# Side-chain preferences at a strand edge of a CinA C-terminal domain

An arginine projects from an exposed strand of the target, a CinA C-terminal domain-containing protein from Actinomycetes. An 82-residue minibinder surrounds it with acidic and nonpolar side chains while laying a strand of its own alongside. All structures here are computed, and each change in binding reflects how a structure prediction model rates the interface, with nothing measured.

Target sequence: MTSDDATFRLVHDLIDSHLTIATAESLTGGLLCSTLVNIAGASDAVRGGVCTYATELKADILGVDRAHLARTGPVDADVAIQMAQGVRTLMGADIGISTTGVAGPGPADGHEAGTVHIACVTPEGFTQREYHFTDRSRTQVRTAAVDAAITLVSDVVTRGHDEPNRVE

Starting binder: MNLEDLTLKILRIALRDQRGVLRELDDPSVELVWEKLARRQEGKVYVVQSSPATREEVEETIAELERLIAEKEREEEEEASQ

The arginine is R129. The binder's first helix meets it through D17, V21 and E24, and the following loop and strand run along target residues 124 to 136. Each step modifies the parent, the best design so far. Replacements are always in the binder, and residues numbered above 82 always belong to the target.

## 1. E31H/L32P/E35Q

In the binder's loop, E31 pairs its backbone with H132, hydrogen-bonds to T134 and forms a salt bridge with R136, while L32 rests against R129 and Y131. E35, on the strand, only grazes Q128 and R129.

Regarding the target, this variant is predicted to be a far worse binder than the parent, and no reliable pose emerges. Proline could distort the approach to the strand, although its effect cannot be separated from the others.

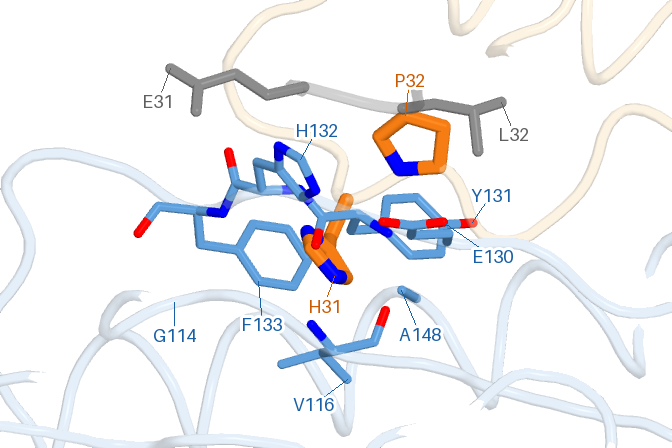
E31H and L32P, laid onto the parent's pose near E130, Y131 and H132, with old side chains in gray, new ones in orange and target residues in blue. These views use one predicted model apiece and draw its polar contacts as dashes; the text counts only contacts that most of the models share.

## 2. D17Y/E35K/E76P

D17, in the first helix, forms a salt bridge with R129, hydrogen-bonds to T127 and touches V156. E35 is peripheral, and E76, in the second helix, has no lasting contact with the target.

The predicted effect is to weaken binding greatly, leaving the placement uncertain. Exchanging a partner of R129 for a bulky, neutral ring is a plausible cause, but so is putting proline into a helix.

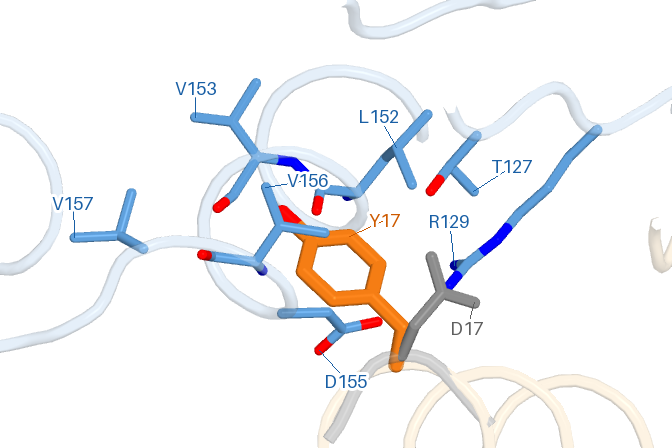
D17Y, laid onto the parent's pose near T127, R129 and V156.

## 3. E31R

This replacement reverses the charge of the loop glutamate that contacts H132, T134 and R136.

Carrying E31R, the binder is expected to attach far less firmly, and the model cannot settle on a complex. The likely reason is that a long, positive side chain now faces R136, turning attraction into repulsion.

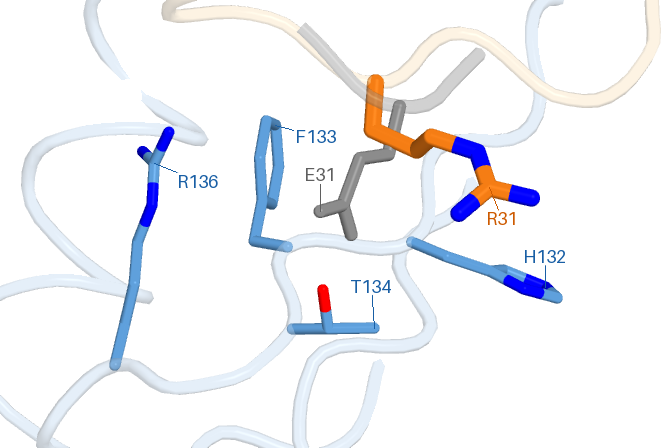
E31R beside H132, T134 and R136.

## 4. R12E/R16Y/K36R

R12, in the first helix, has no persistent target partner. One turn along, R16 hydrogen-bonds to the backbone of S154, D155 and V157. On the strand, K36 forms a salt bridge with the target's D78, lies against F126 and pairs its backbone with Q128.

For this variant, we would expect binding far weaker than the parent's, and no dependable pose is found. Arginine suits the exposed carbonyls at the end of a target helix, and tyrosine probably cannot serve them all, though the other replacements may contribute.

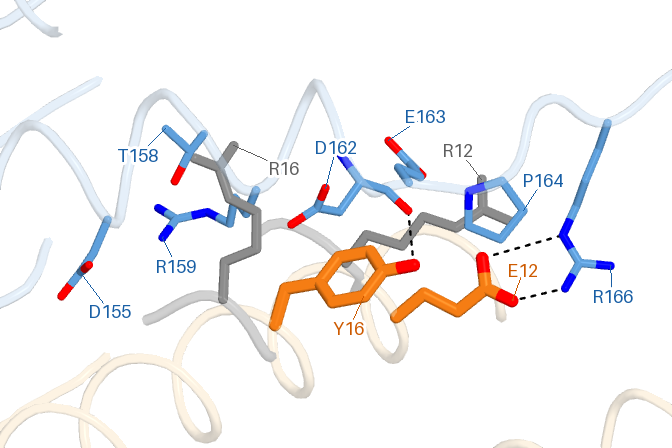
R16Y and R12E near D155, T158 and D162.

## 5. E31H/V33T/R39F

E31 bridges to R136. On the strand, V33 pairs its backbone with E130 and touches H132, while R39 lies against G125 and hydrogen-bonds to T127 and the F126 backbone.

This variant is predicted to be a far better binder, and it becomes the parent. H31 keeps the backbone pairing with H132, packs against H132 and F133, and hydrogen-bonds to R136. T33 adds a hydrogen bond to the E130 backbone. F39 settles against E124, as does the binder's I13, and the K36 backbone gains a bond to T127, while D17 loses its packing there.

Threonine suits a strand and offers a hydroxyl, and phenylalanine may cover the nonpolar stem of E124, but no single replacement can be credited. The presence of H31 does suggest that L32P or E35Q caused the loss in step 1.

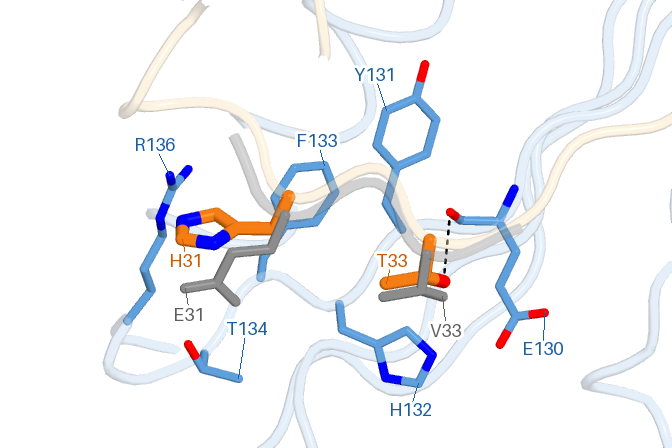
E31H and V33T alongside E130, H132 and R136.

## 6. K9H/A38I/F39H

K9, in the first helix, forms a salt bridge with E124, the residue against which F39 rests. A38 pairs its backbone with F126 and packs against it.

The modelled effect is to weaken binding severely, with no trustworthy arrangement of the chains. Histidine is shorter than lysine, mostly uncharged and more polar than phenylalanine, so both contacts with E124 may suffer. Isoleucine may also crowd F126.

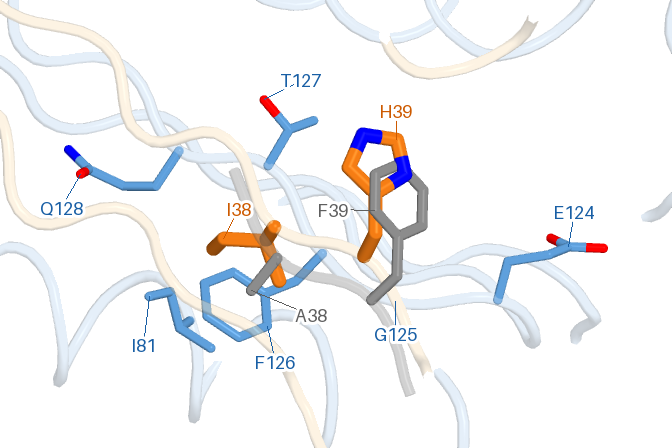
A38I and F39H, laid onto the parent's pose near E124, G125 and F126.

## 7. K9R

Here the lysine that bridges to E124 is exchanged for another long, basic residue.

Carrying K9R, the binder is predicted to attach about as firmly as before, and the parent is retained. R9 preserves the salt bridge and adds packing against E124, which suggests that charge and reach matter more than the particular basic group.

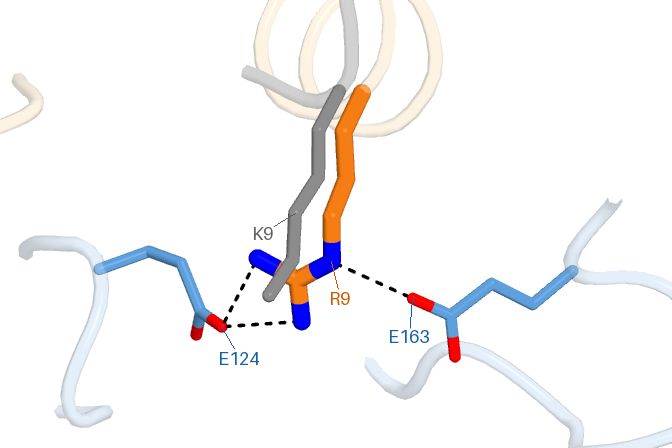
K9R with E124 and E163.

## 8. R23K/W34Y/E35D

R23, in the first helix, forms a salt bridge with D155. W34 pairs its backbone with E130 and lies against it, while E35 brushes Q128 and R129.

We would expect binding on par with the parent's, so these replacements are not kept. K23 has no stable contact, Y34 reproduces the interactions of tryptophan, and D35 remains marginal. Unless the effects cancel, the bridge to D155 is dispensable and a smaller ring suffices at position 34.

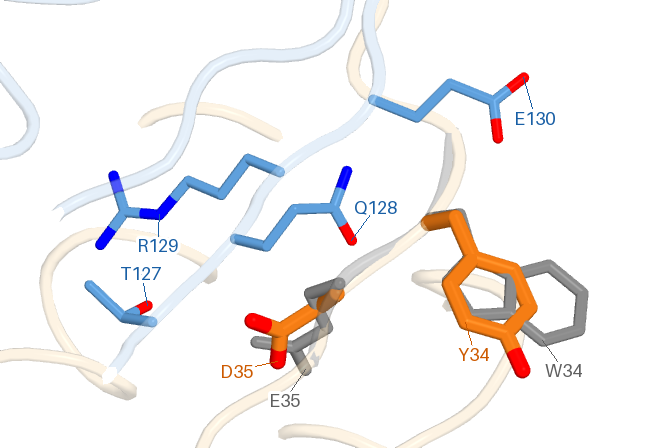
W34Y and E35D opposite Q128, R129 and E130.

## 9. K36T

K36 reaches from the strand to the target's D78, while its backbone bonds to T127 and Q128.

The K36T variant is predicted to be a worse binder than the parent. T36 keeps the pairing with Q128 and touches F126, and E35 now contacts T127. However, the salt bridge disappears, along with the I13 contact to E124 and the hydrogen bonds from residues 17 and 36 to T127. A short, neutral side chain presumably cannot replace the link to D78.

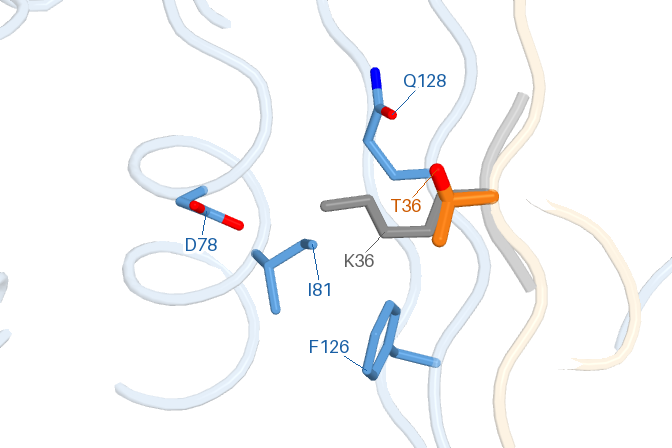
K36T among the target's D78, I81, F126 and Q128.

## 10. V21W/W34K/K36L

V21, in the first helix, packs against R129. W34 lies on E130, and K36 supplies the charge that meets the target's D78.

Together, these replacements are computed to weaken binding greatly, and the pose becomes indeterminate. Leucine, like threonine, cannot form the salt bridge. Crowding of R129 by W21 and loss of the ring at position 34 may add to the cost.

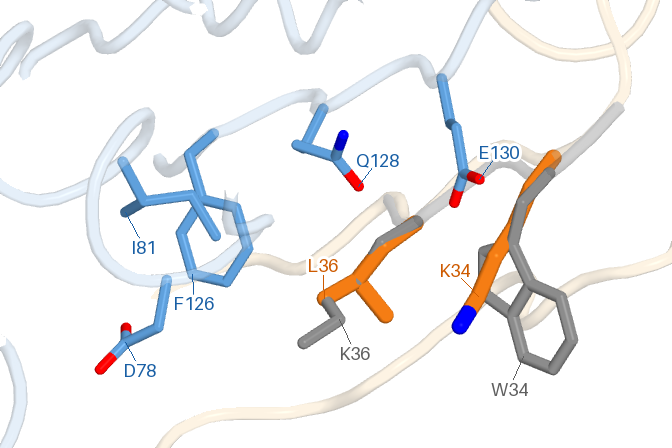
K36L and W34K near the target's D78, F126 and E130.

## 11. R23Y/E24K/A38F

R23 bridges to D155. Its helical neighbour E24 forms a salt bridge with R129, hydrogen-bonds to Y131 and touches T151. A38 sits against F126.

With these replacements, the binder is expected to attach far less firmly, and no convincing complex is obtained. K24 would confront R129 with a like charge, and F38 may be too large for its place. Either could account for the result, and R23Y is not excluded.

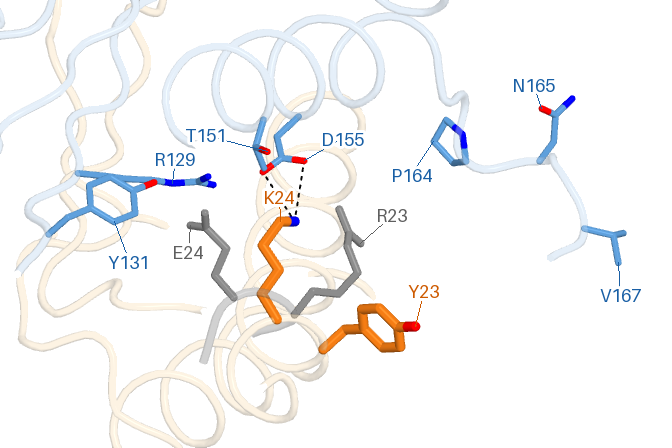
E24K and R23Y near R129, Y131 and D155.

## 12. F39G

This replacement removes the side chain that rests against E124 near the end of the binder's strand.

We would expect binding far weaker than the parent's, and the model finds no secure placement. Glycine offers no packing surface and makes the backbone more flexible, which probably loosens this end of the strand pairing.

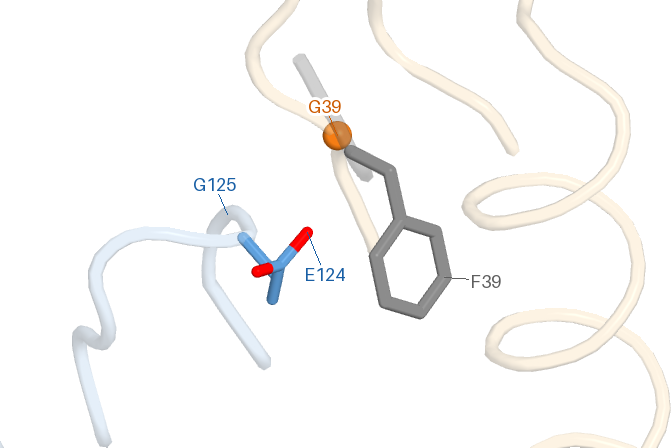
F39G beside E124 and G125.

## 13. E66M

E66 lies in the second helix and makes no sustained contact with the target.

The E66M variant is predicted to be about as good a binder as the parent, which stays in place. M66 likewise finds no partner, consistent with a position outside the interface.

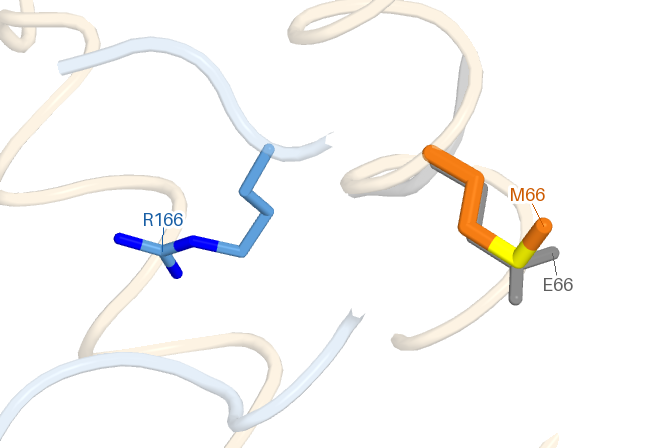
E66M with the target's R166.

## 14. E35Q

E35, at the margin of the paired strands, only skims Q128 and R129. Glutamine keeps its shape but removes its charge.

The predicted effect is to strengthen binding, and this variant becomes the parent. Q35 merely grazes Q128, while elsewhere R16 gains a salt bridge with D162. The local contacts do not explain the gain, although less negative charge near an acidic target may help. The result also points to L32P as the likeliest liability in step 1.

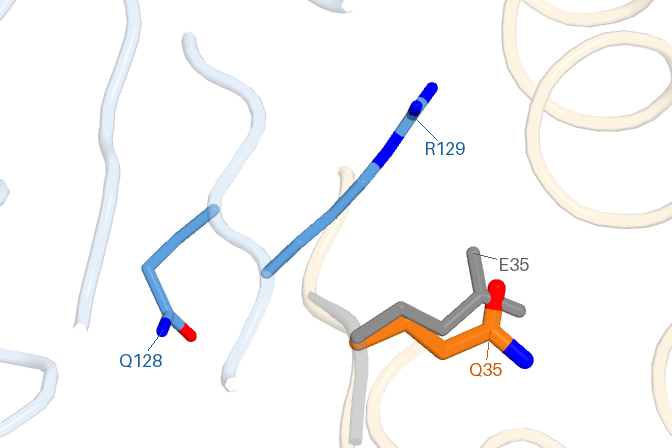
E35Q beside Q128 and R129.

## 15. A38G

A38 pairs its backbone with F126 and presses its methyl group against that residue.

Carrying A38G, the binder is expected to attach far less firmly. G38 retains the backbone pairing but loses the packing, and a new contact between the binder's I10 and E124 does not compensate. The methyl group probably both fills a small space and steadies the strand.

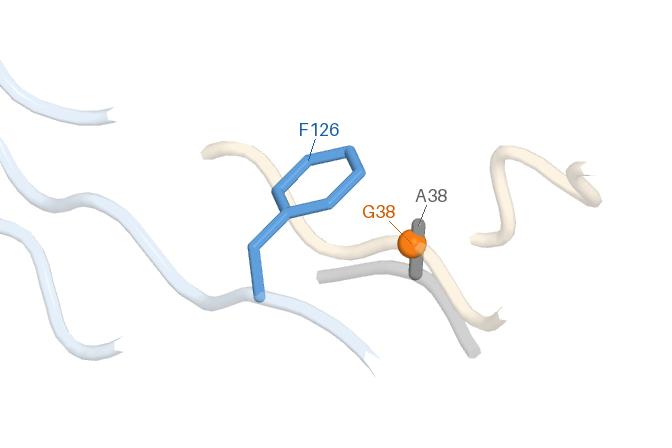
A38G opposite F126.

## 16. H31F

In the current parent, H31 pairs its backbone with H132 and packs against it.

For H31F, we would expect binding on par with the parent's, and histidine is kept. F31 makes the same contacts, suggesting that either ring serves here. The bridge from R16 to D162 disappears without evident cost, so it is a doubtful explanation for step 14.

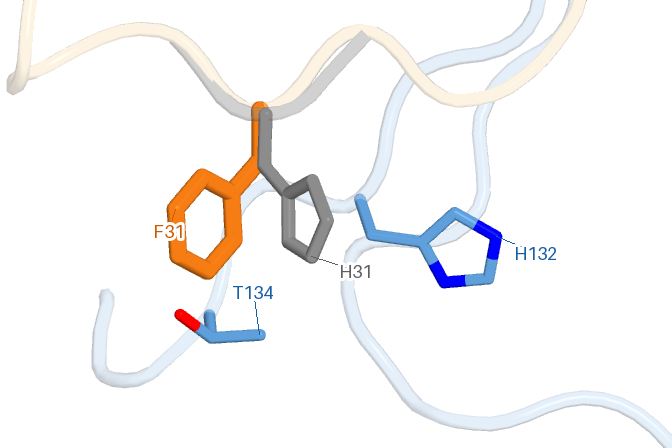
H31F beside H132 and T134.

## The resulting design

The best design carries E31H/V33T/R39F from step 5 and E35Q from step 14. Its interface is modelled with confidence, and it is predicted to bind far better than the starting design.

Final binder: MNLEDLTLKILRIALRDQRGVLRELDDPSVHLTWQKLAFRQEGKVYVVQSSPATREEVEETIAELERLIAEKEREEEEEASQ

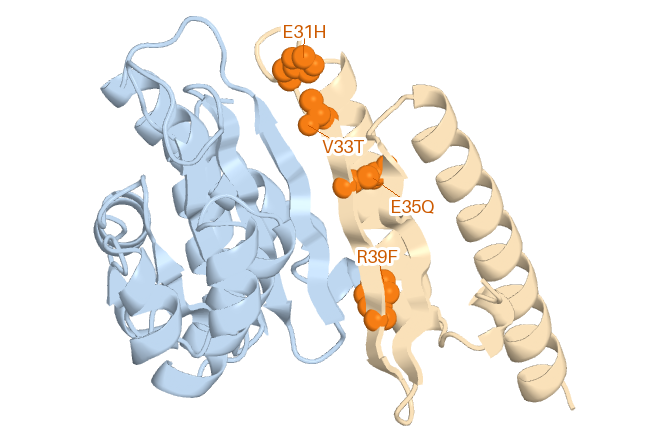
The final complex, with the target in pale blue, the binder in pale orange and side chains that differ from the start as orange spheres.

## What the target asks of a binder

The predictions favor a continuous backbone pairing, made by binder residues 31, 33, 34, 36, 38 and 40, along the target from H132 to E124. The clearest side-chain preferences are lysine at 36 to reach the target's D78, alanine at 38 against F126, a substantial side chain such as phenylalanine at 39, and glutamine over glutamate at 35. Position 31 accepts histidine or phenylalanine, 34 appears to accept tryptophan or tyrosine, and threonine at 33 is supported only in combination.

In the first helix, lysine or arginine at 9 serves E124. Variants with several replacements suggest keeping R16 against the end of the target helix, and D17, V21 and E24 around R129. Position 66, and probably 23, is more permissive.

The predictions disfavor arginine at 31, threonine at 36 and glycine at 38 or 39. Less certainly, they argue against proline at 32, bulky residues at 38, and added bulk or positive charge beside R129.